Student: The target is the DNA repair protein RadC from Xanthomonadaceae.

Target sequence: MTPYTHVPRQELVDQLLAPRGPNDNDRQSLLAQRLEVARELLLRDLASRIGAGPSMESPDAIREWLKLYYLGQEREIFIALFLDTQLRLICAEELFRGTVDAAHIYPREIVKQALRHNAVAVCIAHNHPVGDAEPSIDDRAVTHAVKTALRTVDLRLVDHFVLSGDEIVSIASKGWL

Starting binder sequence: SRRRDEAYDLSYQLRRFRRFARSLLRRIDEEEDDDDDDDDSGLRALQRRVLRLMLRWIREEEERRR

Structure prediction before any mutation:
Amino acid sequence: MTPYTHVPRQELVDQLLAPRGPNDNDRQSLLAQRLEVARELLLRDLASRIGAGPSMESPDAIREWLKLYYLGQEREIFIALFLDTQLRLICAEELFRGTVDAAHIYPREIVKQALRHNAVAVCIAHNHPVGDAEPSIDDRAVTHAVKTALRTVDLRLVDHFVLSGDEIVSIASKGWL
Amino acid sequence: SRRRDEAYDLSYQLRRFRRFARSLLRRIDEEEDDDDDDDDSGLRALQRRVLRLMLRWIREEEERRR
């Protein structure tokens, strides 16, 4: 798997060190841009480790990828991670920005994207920019709806992670999957 | 509300980036203790370099804010 075949590693590093054409030049704006470039480079490298190491390391890799993905995000963002038969990451899709509830998360769209990517398994995640990572009643309802929809096409929902700050909660680990 | 002096938000985000970078750097170092280093030296070297740059930039900014 070579998710970075189009962009040589040195070019990613060069982008990290170069200023991005910002609208202003203040110190905080430059730092924010450098951190965004570093985050993107690391996200690409971390994605390649999902499913690739020793067999028991895949959940830790997804958690680290998710923690980095949600760093600096001020909005609630719901994503799906589409996985192959070896639980390697095929791609991640942002599905919704805003408060997660059953009215805004469409399981049929998750199923459509999973089939388009030839995924066999899906992991979903979202963040709480304010508050803690404890899953809400709506989070559990969305989890059930997505699990049910995926099962009708023989796909597996692996987990639903909820993130807040440095905290990450697995709905599967709570027995609510 | 968005304000130009959102120093609290930036300080909070810098601490989160620092914790993440330190945690990931530690994990990479632990994996090297289990491996012979030759197979992954390029990828892990890049990851360490990026993480160390992040930590340096964050440290410099925090020192200026003091």

Tutor: All the structures here, and the effects judged from their interfaces, are computed rather than measured.

Student: The first trial is V50I. V50, on the binder's second helix, rests against target L16, A38 and L42. What does the replacement do?

Tutor: Predicted binding is about the same, so the starting design remains the reference, the best so far against which each trial is compared. Isoleucine keeps those contacts and also reaches target L41. There seems to be room for its extra methyl group, but little reward.

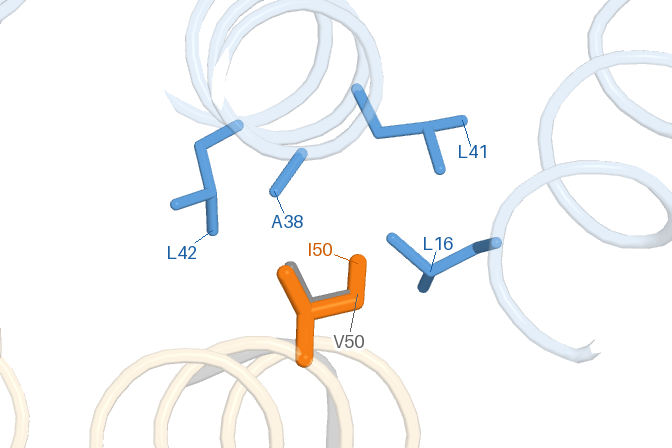
V50I beside target L16, A38, L41 and L42, with the old side chain gray, the new one orange and the target's residues blue. Only one of the repeated predictions is pictured each time, with dashes for its possible hydrogen bonds; only those that persist from model to model count as bonds in the text.

Student: What about R27L+L46D+L53V? Binder R27 forms salt bridges with target D60 and E64, binder L46 grazes target R9 and V13, and binder L53 lies against target L16.

Tutor: That is a predicted loss, and the binder cannot be placed reliably. Removing salt bridges and trimming a hydrophobic contact could both matter, but their effects cannot be separated.

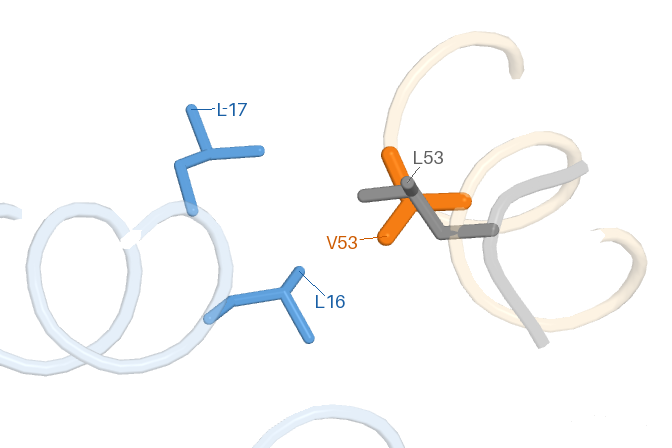
L53V with target L16 and L17.

Student: Binder E31 pairs with target R49. What happens with E31Q?

Tutor: There is essentially no predicted change, and the reference stays. Glutamine makes no lasting target contact, and binder R19 loses its packing against target D166. The salt bridge at position 31 appears dispensable.

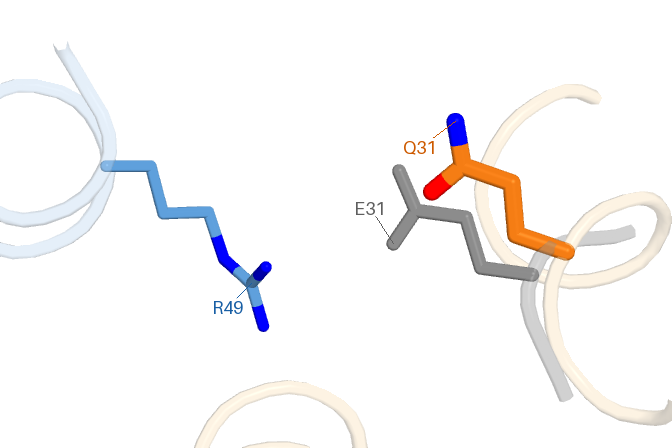
E31Q with target R49.

Student: L14, on the binder's first helix, touches target L31. How does L14F fare?

Tutor: It is predicted to weaken binding greatly. No dependable complex emerges, so there are no new contacts to inspect. Since both side chains are hydrophobic, the likely problem is shape: a rigid ring may not fit where leucine does.

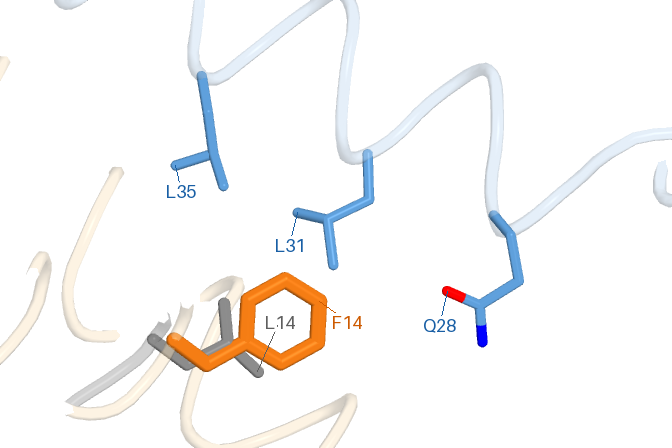
L14F with target Q28, L31 and L35.

Student: And R16A+F20W? Binder R16 lies against target L71 and G165 and hydrogen-bonds to the G165 backbone, while binder F20 covers target K67, L68 and L71.

Tutor: Predicted binding is weaker, and the binder's position becomes uncertain. Alanine cannot supply arginine's side-chain hydrogen bond, and tryptophan may crowd the patch that phenylalanine covers. Either could be responsible.

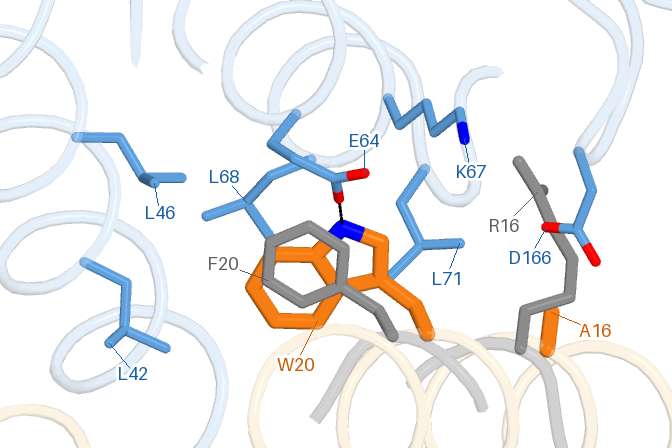
R16A+F20W with target residues including K67, L68, L71 and D166.

Student: Q13W+R16N changes that arginine along with binder Q13, which touches target G72 and hydrogen-bonds to its backbone. What follows?

Tutor: The pair is computed to be unfavorable, with no trustworthy arrangement of the chains. Both original residues bond to backbone in target loops. Such bonds depend on reach and angle, which a bulky tryptophan and a short asparagine may not reproduce.

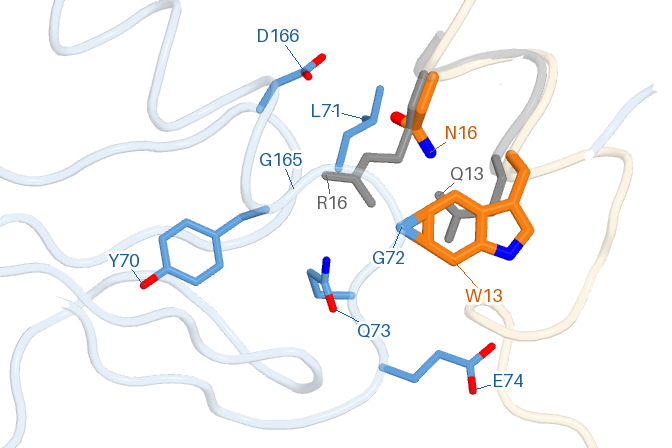
Q13W+R16N with target residues including L71, G72, E74 and G165.

Student: How about F20W+R27F? These binder positions contact target K67, L68 and L71, and target D60 and E64, respectively.

Tutor: It is predicted to impair binding, and the interface is left unresolved. Phenylalanine cannot pair with the target's acidic residues as arginine does. F20W now appears in two predicted losses, but each also removes an arginine, so its own effect is unknown.

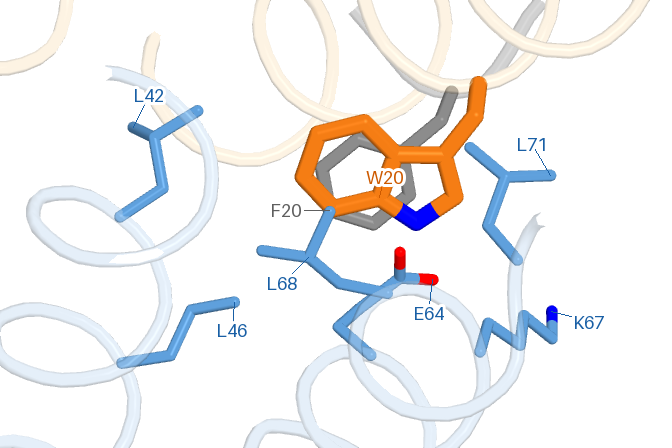
F20W with target L42, L46, E64, K67, L68 and L71.

Student: Next is L10V+R16G+F17V. Binder L10 touches target Q28, binder R16 meets target L71 and G165, and binder F17 sits against target L35 and L71.

Tutor: The result is a predicted loss, without a reliable bound structure. All three side chains shrink, which probably leaves less surface against the target. Glycine and valine also favor helices less, so the first helix may suffer.

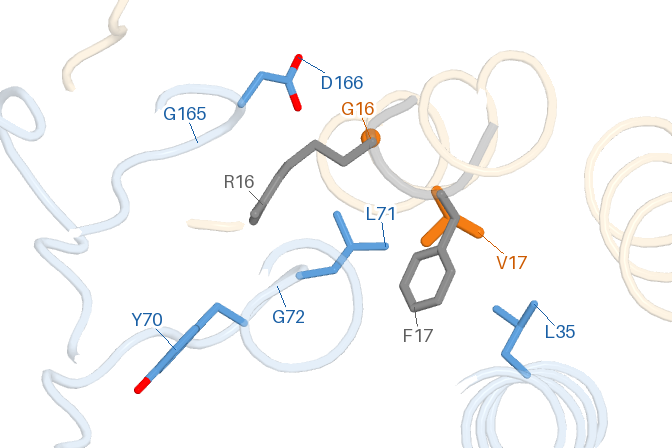
R16G+F17V with target residues including L35, L71 and G165.

Student: W57, on the binder's second helix, leans on target L16 and R34. What does W57Y do?

Tutor: Predicted binding holds roughly level, so the reference keeps tryptophan. Tyrosine still meets target R34 and trades packing against target L16 for a hydrogen bond to its backbone. Binder Q47 also picks up target L42. These contacts may offset the smaller ring.

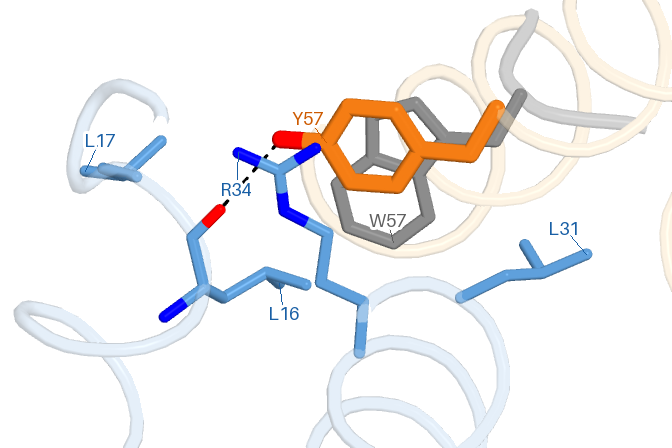
W57Y with target L16, L17, L31 and R34.

Student: What of R16Y+L46I? Binder R16 contacts target L71 and G165, whereas binder L46 only brushes target R9 and V13.

Tutor: Together they are predicted to weaken binding, and where the binder sits is unclear. Every trial replacing R16 has come out unfavorably. That suggests its long reach and hydrogen bonding matter, though it has always changed alongside something else.

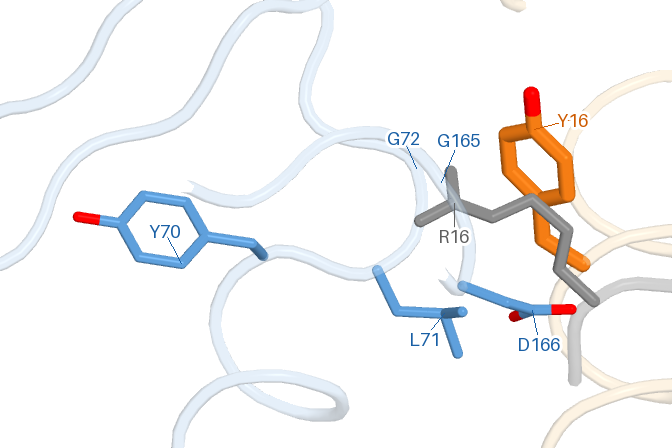
R16Y with target Y70, L71, G72, G165 and D166.

Student: Nearby, binder R19 lies against target D166 and forms a salt bridge with it. How does R19Q compare?

Tutor: It is computed to be about neutral and is not carried forward. Glutamine makes only glancing contact with target D166. The salt bridge may add little, as is common when water competes for the charges.

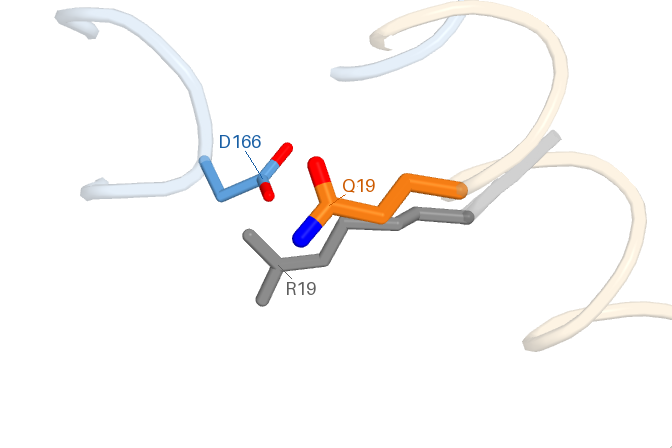
R19Q with target D166.

Student: Then comes F17W, where the binder's phenylalanine touches target L35 and L71. What is the prediction?

Tutor: A large predicted gain, and this design becomes the reference. Tryptophan keeps both contacts and adds target R39. Binder Q47 and M54 now meet target L42, and binder D9 is no longer close to the like-charged target E74, although binder R19 loses its packing against target D166. The larger ring probably fills the space between target helices better, helping neighboring side chains settle.

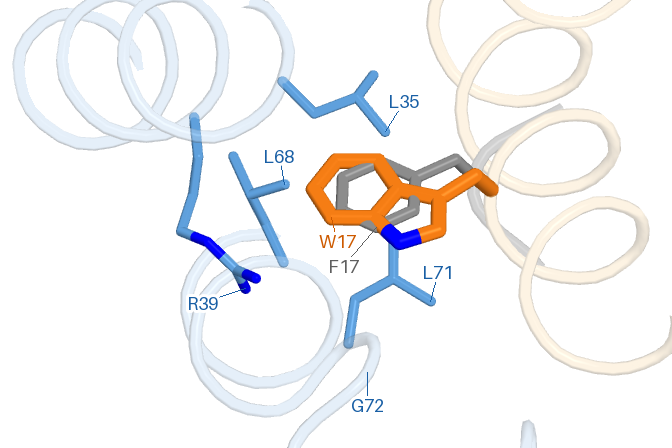
F17W with target L35, R39, L68, L71 and G72.

Student: On that reference, R27E changes the binder arginine that bridges to target D60 and E64. What happens?

Tutor: Predicted binding is weaker, so arginine stays. The salt bridges disappear, and glutamate puts a negative charge near target E64. This acidic patch seems to prefer a positive partner, which also fits the earlier combinations containing leucine or phenylalanine here.

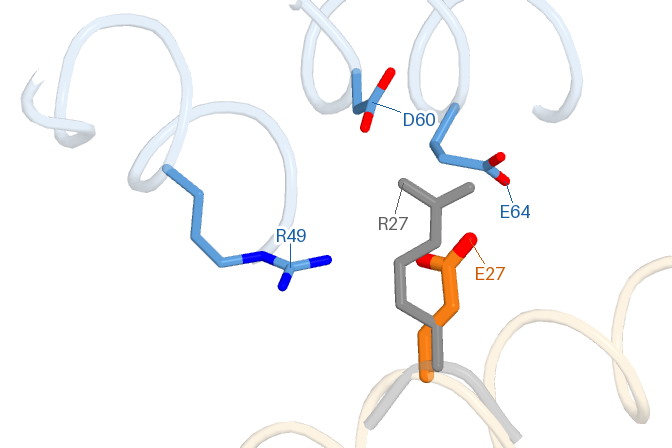
R27E with target R49, D60 and E64.

Student: And W17V+I28A+W57K? Binder W17 contacts target L35, R39 and L71, binder I28 has no consistent target partner, and binder W57 meets target L16 and R34.

Tutor: This is computed to be highly unfavorable, and no clear binding geometry remains. Losing both tryptophans probably strips away much of the packing, and lysine could be repelled by target R34. The share due to each replacement is unknown.

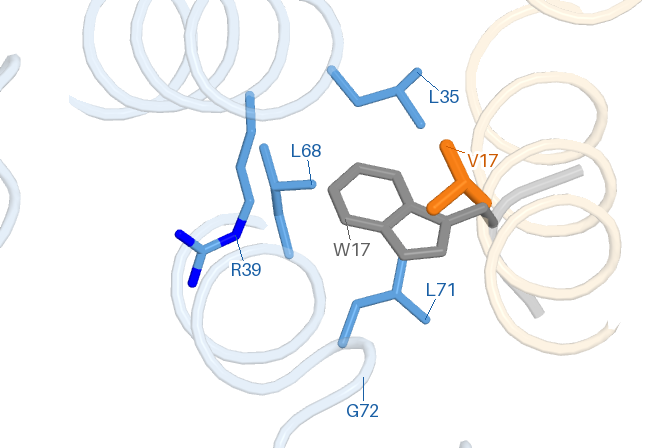
W17V with target L35, R39, L68, L71 and G72.

Student: What about L10F+G42E? In the current reference, neither binder L10 nor binder G42 keeps a steady hold on the target.

Tutor: The pair is predicted to strengthen binding, and both join W17 in the reference. F10 lies against target Q28 and L31, and binder W57 also gains contact with target L31. The ring plausibly extends the packed surface. E42 finds no regular target partner, though it might steady the second helix better than glycine, so neither replacement can take sole credit.

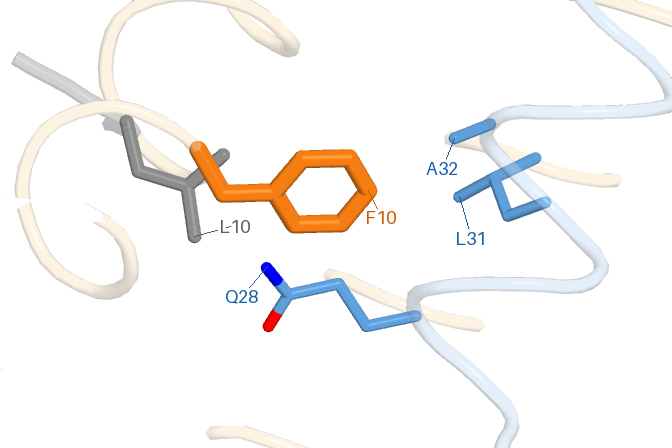
L10F with target Q28, L31 and A32.

Student: Next is F10D+D40N+M54F. Binder F10 covers target Q28 and L31, binder D40 now has a salt bridge with target R49, and binder M54 nestles against target L35, A38 and L42.

Tutor: It brings a large predicted loss, so the reference stands. The modelled complex is too uncertain to show why. Aspartate may put a charge against target L31, asparagine cannot keep the salt bridge, and phenylalanine may fit poorly where flexible methionine sits.

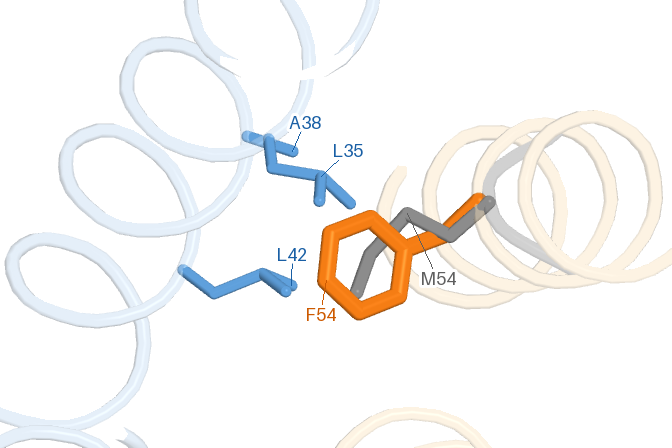
M54F with target L35, A38 and L42.

Student: How does Q13Y+L43G+Q47S fare? Binder Q13 now only skims target G72, binder L43 touches target D45, and binder Q47 contacts target L42 and D45.

Tutor: It is predicted to improve binding, and all three replacements are kept. Y13 rests against target L35, L71 and G72 and hydrogen-bonds to target E36 and R39. S47 hydrogen-bonds to target D45, while G43 has only faint contact with target R9 and D45.

Elsewhere, binder F20 gains target E64 and binder L46 gains target V13, but binder M54 loses target L42 and binder W57 loses target L31. Tyrosine's combination of ring and hydroxyl is a plausible explanation, although the smaller residues on the second helix may contribute too.

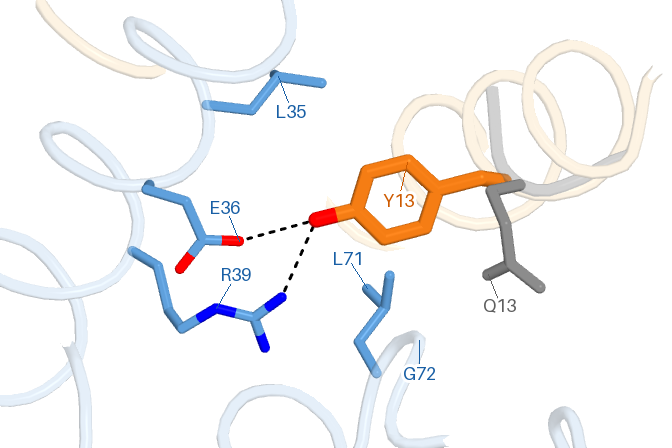
Q13Y with target L35, E36, R39, L71 and G72.

Student: Which design is best overall?

Tutor: The one carrying L10F+Q13Y+F17W+G42E+L43G+Q47S. Its predicted binding is much stronger than the starting design's, and its interface is modelled with confidence.

Final binder sequence: SRRRDEAYDFSYYLRRWRRFARSLLRRIDEEEDDDDDDDDSEGRALSRRVLRLMLRWIREEEERRR

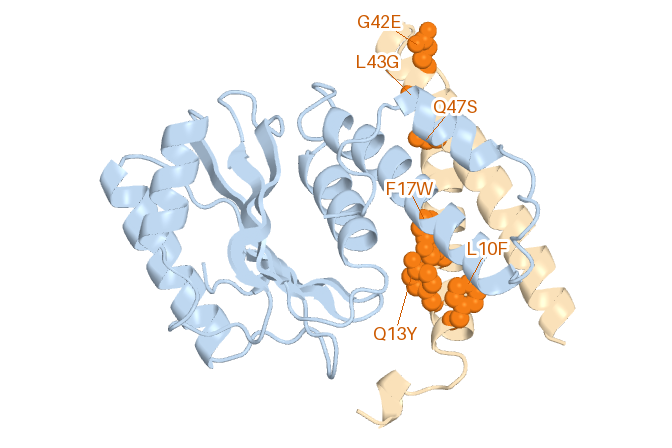
The whole final complex, with the target pale blue, the binder pale orange and side chains that differ from the start as orange spheres.

Student: So what does this target want from a binder?

Tutor: The predictions favor aromatic side chains at particular places on the first helix. The clearest is tryptophan at binder position 17, which in the final design meets target L35, A38, R39, L42, L68 and L71. Phenylalanine at 10, over target Q28, L31 and A32, and tyrosine at 13, bonding to target E36 and R39, are supported as parts of combinations.

They also favor keeping binder L14 against target L31 and binder R27 beside target E64. Less direct evidence supports binder R16 by the target's G165 and D166 loop, and binder F20 over target K67, L68 and L71. On the second helix, binder positions 50, 54 and 57 supply hydrophobic packing around target L16 and A38. Valine or isoleucine serves at 50, methionine is retained at 54, and tryptophan or tyrosine serves at 57. A small polar serine at 47 can bond to target D45, while binder positions 19 and 31 each tolerate glutamine.

The predictions argue against phenylalanine at binder position 14, a negative charge at 27, and combinations that remove R16 or exchange the interface's aromatic rings for small or charged side chains.